A phenylalanine near the C terminus of D-sedoheptulose 7-phosphate isomerase marks one end of a largely helical site, where nonpolar surfaces alternate with glutamates, histidines and arginines. This protein is the target for a series of variants of an 84-residue, four-helix minibinder. All structures and outcomes described here come from computation, and no affinity has been measured.

Target sequence: MLDRVREAAGAALVEDVGAVVAAAAAMSGRFRRGGRLLAFGRGEAASDAAHVAVEFTHPVIVGKRALPALSLGTEPSSLPVLGRPEDIAVGIRPLDGDLAAARGLGMLTVALTADEGCAQAEHVLTARSADPLVAREIHITMYHLLWELVHMFQECPA

Starting binder: GEAEEKRRNAKILAKYFFRRFWRSILEYSKQDTPEGRDARRFIRARGLTPEEVERELDEDPETPEESAEAYAALRTLVEMALAQ

A model of the two together, with the target as the first chain:
Amino acid sequence: MLDRVREAAGAALVEDVGAVVAAAAAMSGRFRRGGRLLAFGRGEAASDAAHVAVEFTHPVIVGKRALPALSLGTEPSSLPVLGRPEDIAVGIRPLDGDLAAARGLGMLTVALTADEGCAQAEHVLTARSADPLVAREIHITMYHLLWELVHMFQECPA
Amino acid sequence: GEAEEKRRNAKILAKYFFRRFWRSILEYSKQDTPEGRDARRFIRARGLTPEEVERELDEDPETPEESAEAYAALRTLVEMALAQ
Repeated sequence: MLDRVREAAGAALVEDVGAVVAAAAAMSGRFRRGGRLLAFGRGEAASDAAHVAVEFTHPVIVGKRALPALSLGTEPSSLPVLGRPEDIAVGIRPLDGDLAAARGLGMLTVALTADEGCAQAEHVLTARSADPLVAREIHITMYHLLWELVHMFQECPA
Repeated sequence: GEAEEKRRNAKILAKYFFRRFWRSILEYSKQDTPEGRDARRFIRARGLTPEEVERELDEDPETPEESAEAYAALRTLVEMALAQ
């Protein structure tokens, strides 16, 4: 029943695991400098942005500290107002250009993109599926992986 | 080589996070919130009910061995990245 979705997520991670690791390493560096994660997502992706913020601020694994994160809801227009250069901007299926202002301020920019989207983010994590429901599952897998990897990078000496 | 190790670890991690993803969606689906309504809509779009999702997750629970394998895969990925 769920096995077909698992196989699609596995195939996507095989193609993109290096990109996810690179994004997590960069995110860890920003957290070490006192940065915060600011997430947004348009339409239904606002729920994913809220989930990302909860995952970082309310870790379920004992011994992991909370990392500062906020959901900005649906609109990226708050990023240049609220963001600081050390912060991390995460766009869940953003429109092209949604992260440009954040990038211009020096924020780390990470985009979780669909098949056709190419955000102008420094880190682009692409869900390689034409099925939007599968793409969303891949993205959710990716930001859970980002959370785990960020914590592992935080635990490594510099 | 290194590409093959990354692929193997990605498959281990995909399986590990698959369960966590669906458990999370199931938990959200119980909430009277926009996120909960979205979660229920997602489950329905897959042709499932929350009860079916819960049953399938309960029939294949995460084992300590699978958790350890996933953490080892994560550590390997981190170590490879730091070596570069």

Each step makes one replacement in the running best and is judged against it.

## Step 1: L13F

Binder Leu13, in helix 1, only grazes the target's own Leu13. With phenylalanine in its place, predicted affinity falls, and the starting design remains the running best. The variant cannot be placed reliably on the target, so no contacts are available to explain the loss.

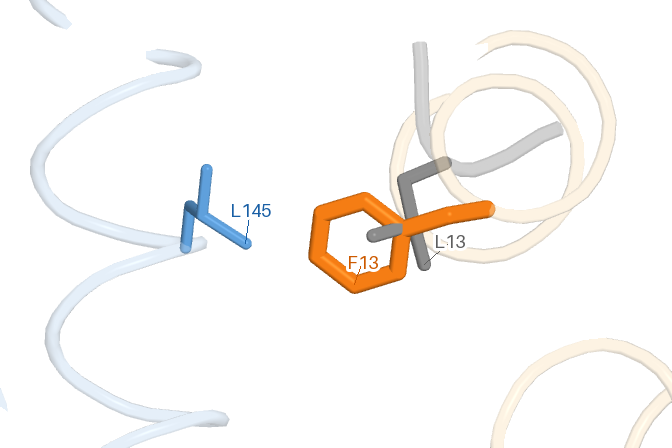
L13F beside target Leu145, with the old side chain in gray, the new one in orange and the target in blue. Only one of the repeated predictions is pictured each time, with dashes for its possible hydrogen bonds; some don't hold up in repeat predictions, and the text doesn't count them.

## Step 2: S24H

Ser24, in binder helix 1, hydrogen-bonds to target His51. Predicted binding is essentially unchanged by histidine, and serine stays. The imidazole bonds to target Glu55 and His144 instead, apparently an even exchange of polar partners.

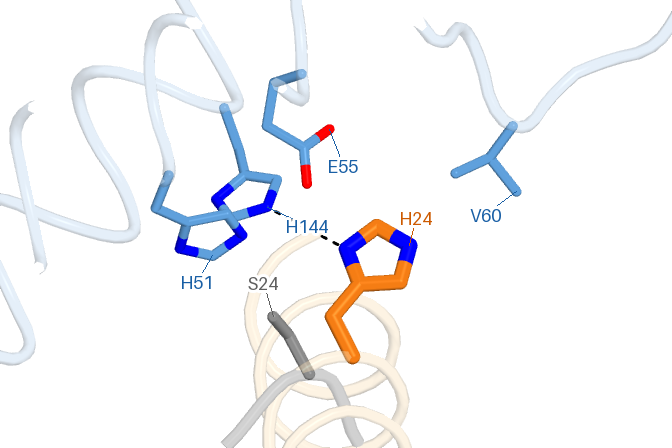
S24H with target His51, Glu55, Val60 and His144.

## Step 3: L74M

In binder helix 4, Leu74 rests against target Glu148, Leu149 and Met152. Methionine here is predicted to stabilize the complex and is carried forward. It keeps these neighbors and also reaches target Leu145, suggesting that a longer, unbranched side chain follows this helical surface more closely.

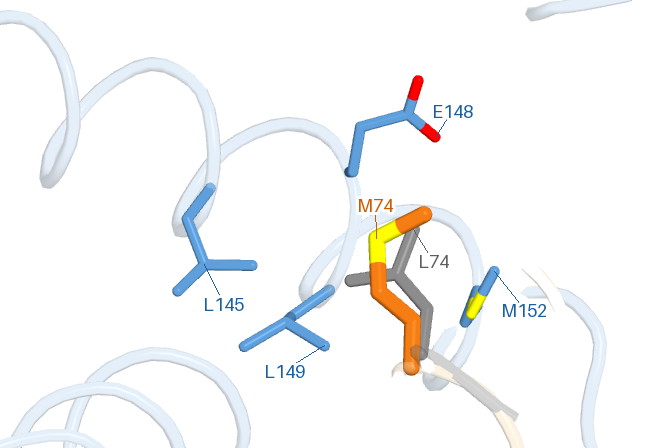
L74M with target Leu145, Glu148, Leu149 and Met152.

## Step 4: L48M

Leu48 lies in a binder loop, against target Leu2. The predicted effect of methionine is neutral, so leucine is retained. Met48 makes no lasting contact with the target, which implies that the original contact contributes little.

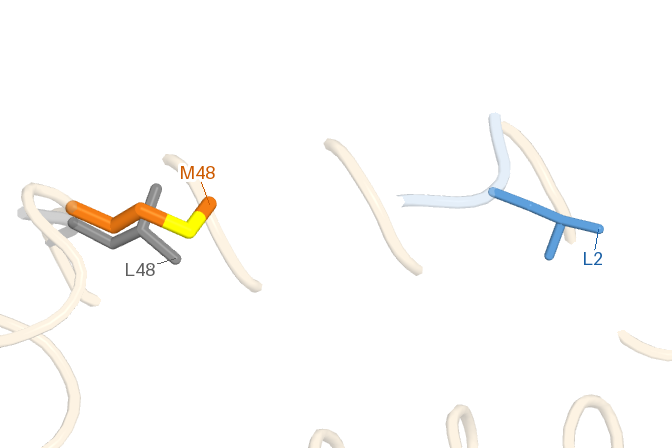
L48M near target Leu2.

## Step 5: A81Y

The methyl group of Ala81, late in binder helix 4, touches target Phe153. Predicted affinity rises with tyrosine, and the variant becomes the running best.

The ring spans target Val21, Ala22, Ala25 and Phe153, probably covering nonpolar surface that alanine leaves exposed. Elsewhere, binder Tyr71 gains packing and a hydrogen bond with target Glu148, while binder Leu48 loses touch with target Leu2.

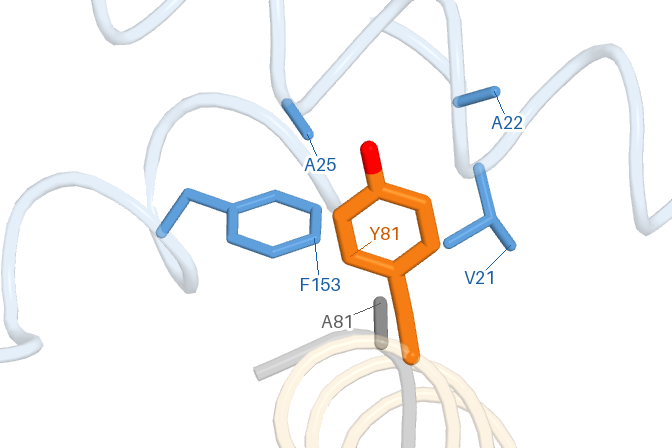
A81Y with target Val21, Ala22, Ala25 and Phe153.

## Step 6: E56V

Glu56, in binder helix 3, lies against target Leu2 and hydrogen-bonds to its backbone. Valine leaves predicted affinity about level and is not adopted. It keeps the packing without the hydrogen bond, and binder Leu48 regains contact with Leu2. The bond may be worth little, or the restored packing may offset its loss.

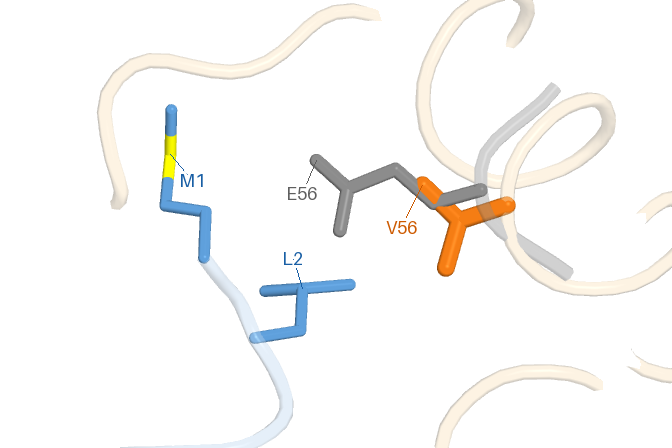
E56V beside target Met1 and Leu2.

## Step 7: L48H

In the running best, the binder's loop residue Leu48 touches target Met1. With histidine, predicted binding is unchanged, and leucine again stays. His48 touches the same methionine, so this contact does not seem to require an aliphatic side chain.

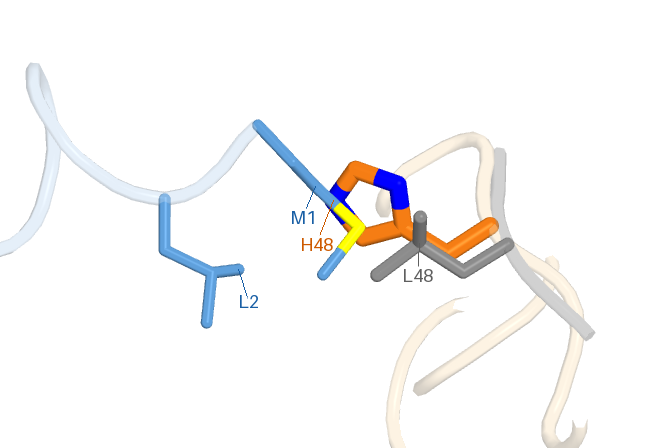
L48H near target Met1 and Leu2.

## Step 8: E56Y

Tyrosine replaces binder Glu56, which contacts target Leu2 and bonds to its backbone. The complex is predicted to be about as stable as before, and the running best stands. Tyr56 lies against target Leu2 and Asp3 and hydrogen-bonds to the latter, perhaps merely trading one bond for another.

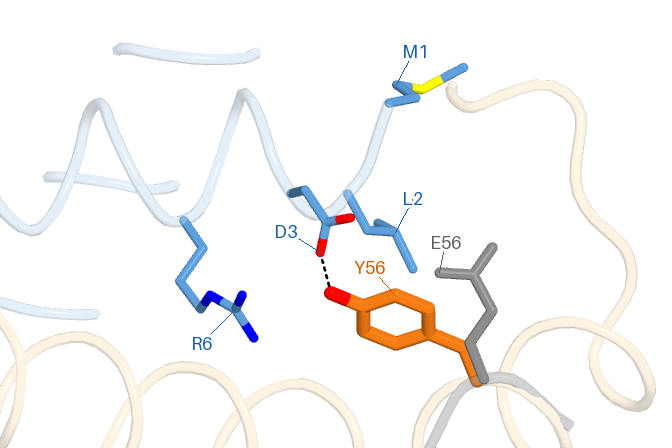
E56Y with target Met1, Leu2, Asp3 and Arg6.

## Step 9: E56R

Arginine reverses the charge of binder Glu56, the hydrogen-bonding partner of target Leu2. The predicted effect is neutral, and glutamate is kept.

Arg56 still touches Leu2, without the backbone bond. Binder Ala14 gains contact with target Gly10, and binder Leu48 shifts from target Met1 to Leu2. Since acidic, basic, aliphatic and aromatic residues fare alike, position 56 appears to have little chemical preference.

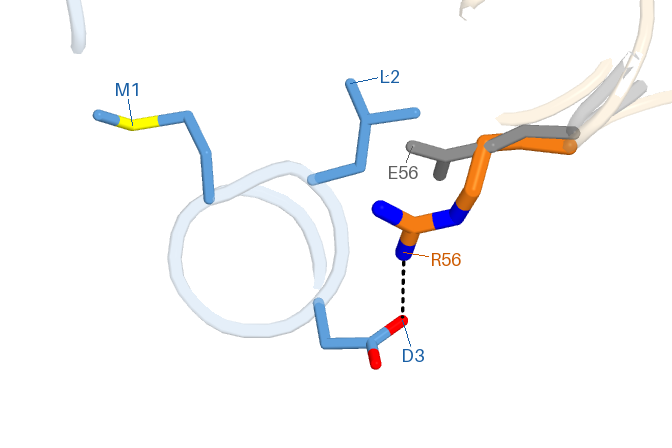
E56R with target Met1, Leu2 and Asp3.

## Step 10: Y81M

Tyr81, in binder helix 4, covers target Val21, Ala22, Ala25 and Phe153. Replacing it with methionine is predicted to destabilize the complex, so tyrosine remains. Met81 reaches the same residues, and the contacts alone therefore do not explain the difference. A broad, rigid ring may cover the patch more fully than a flexible chain, while giving up less freedom of motion.

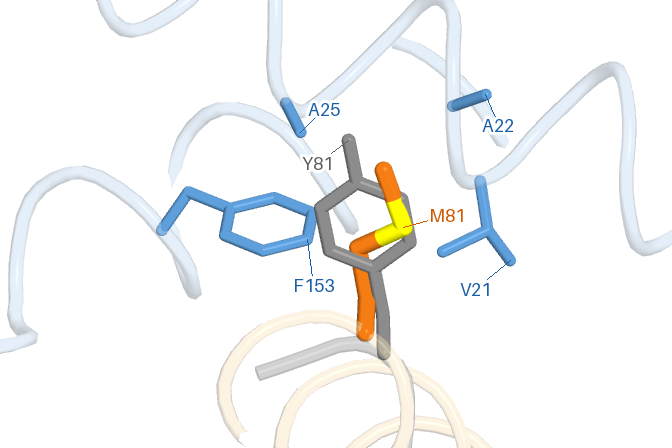
Y81M with target Val21, Ala22, Ala25 and Phe153.

## Step 11: Y16V

Tyr16, in binder helix 1, makes only glancing contact with target Glu148. Predicted binding is improved by valine, which enters the running best.

Val16 itself has no persistent target contact, so the benefit is probably indirect. Binder Arg20 now forms a salt bridge with Glu148, possibly because the ring no longer obstructs it, and binder Ala14 meets target Leu13. There are apparent costs as well: binder Tyr71 loses its hydrogen bond to Glu148, binder Phe42 and Ala45 leave target Leu133, and binder Arg19 approaches the like charge of target Arg6.

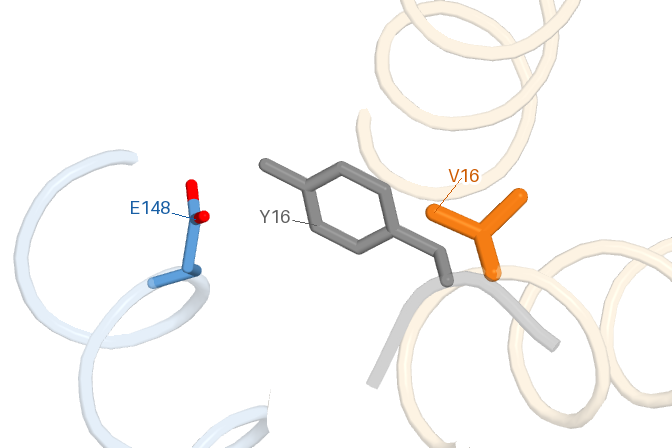
Y16V near target Glu148.

## Step 12: F42H

Phe42, in binder helix 2, sits against target Arg136, Glu137 and Ile140. The predicted effect of histidine is positive, and the replacement is kept.

His42 hydrogen-bonds to Arg136 and Glu137 while still resting on the glutamate. A polar ring plausibly suits these charged neighbors better than a phenyl group does. Binder Ala45 also regains target Leu133, although binder Phe21 loses target His144, and binder Arg46 loses both its bond to the Leu133 backbone and its packing against Glu137.

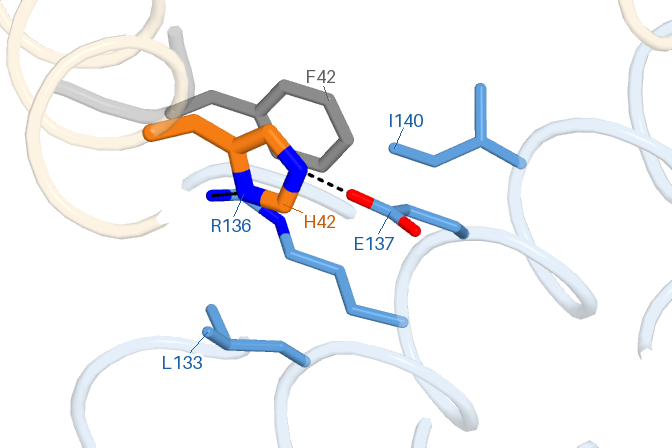
F42H with target Leu133, Arg136, Glu137 and Ile140.

## Step 13: F21A

Phe21, in binder helix 1, contacts target Glu137 and Ile140. When it is cut back to alanine, predicted affinity rises, giving a new running best.

Ala21 fits against target Ile140 and Thr141. Binder Trp22 gains contact with target Glu137, binder Ile25 with Ile140, and binder Lys6 with target Val17, while binder His42 loses its bond to target Arg136. The pattern suggests that the bulky ring keeps its neighbors from settling onto the target.

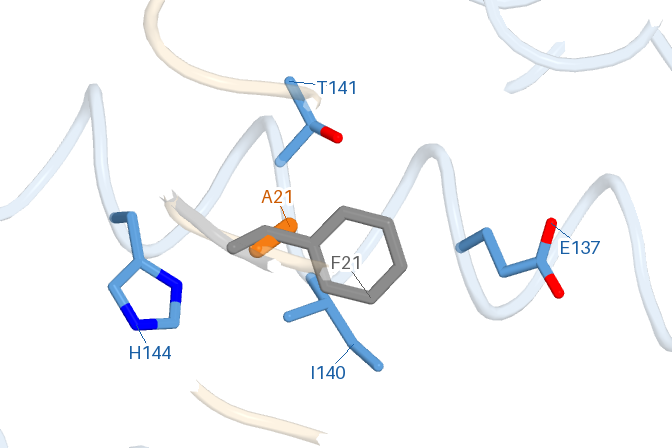
F21A with target Glu137, Ile140, Thr141 and His144.

## Step 14: S24T

Ser24, in binder helix 1, now only brushes target Glu55 and His144. Threonine makes no appreciable difference to predicted binding and is not carried forward. It packs against His144 and hydrogen-bonds to it, but, as with histidine here, the new bonding may only repay the cost of displacing water.

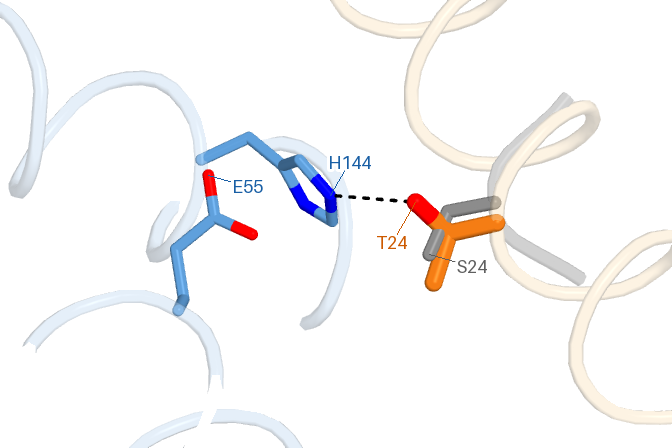
S24T beside target Glu55 and His144.

## Step 15: D38E

Asp38, in binder helix 2, touches target Ser47 and forms a salt bridge with target Arg136, close to the like charge of target Glu44. Predicted affinity holds steady with glutamate, and aspartate stays. Glu38 lies against all three residues and preserves the salt bridge, so the extra methylene seems to add little.

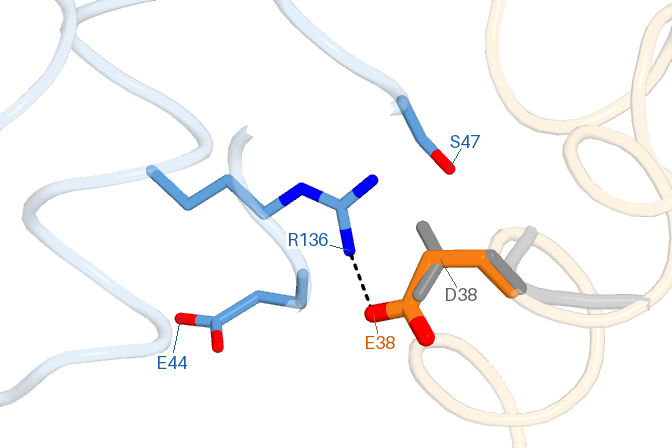
D38E with target Glu44, Ser47 and Arg136.

## The resulting interface

The best design overall carries Y16V+F21A+F42H+L74M+A81Y. Its predicted binding is far better than that of the start, and its interface is modelled with confidence.

Final binder: GEAEEKRRNAKILAKVFFRRAWRSILEYSKQDTPEGRDARRHIRARGLTPEEVERELDEDPETPEESAEAYAAMRTLVEMYLAQ

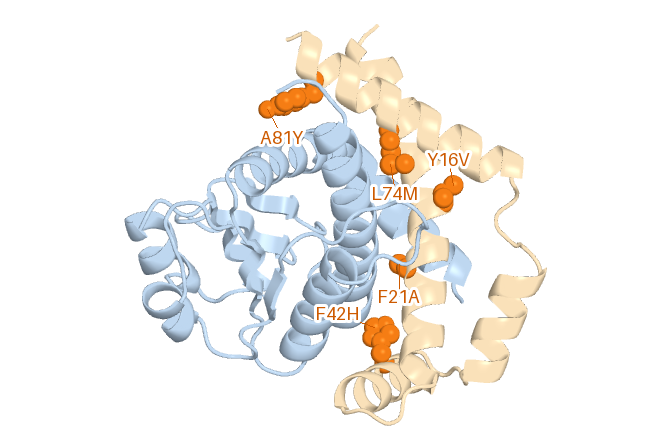
The whole final complex, with the target in pale blue, the binder in pale orange and the side chains that differ from the start as orange spheres.

The predictions favor a binder that covers the target's nonpolar surfaces with helices 1 and 4. In helix 4, they prefer flexible methionine to leucine at position 74, and a tyrosine ring to alanine or methionine at 81, opposite target Val21 and Phe153. Binder Phe17, Phe18, Trp22, Val78 and Leu82 supply further packing, although no step tests them.

Near the target's charges, the favored design offers polar partners: histidine at 42 for target Glu137, either acidic residue at 38 for target Arg136, and Arg20 for target Glu148. Binder positions 24, 48 and 56 tolerate every replacement tried, with no predicted gain. What the predictions chiefly discourage is aromatic bulk at positions 13, 16 and 21 of helix 1, where they favor the smaller leucine, valine and alanine, respectively.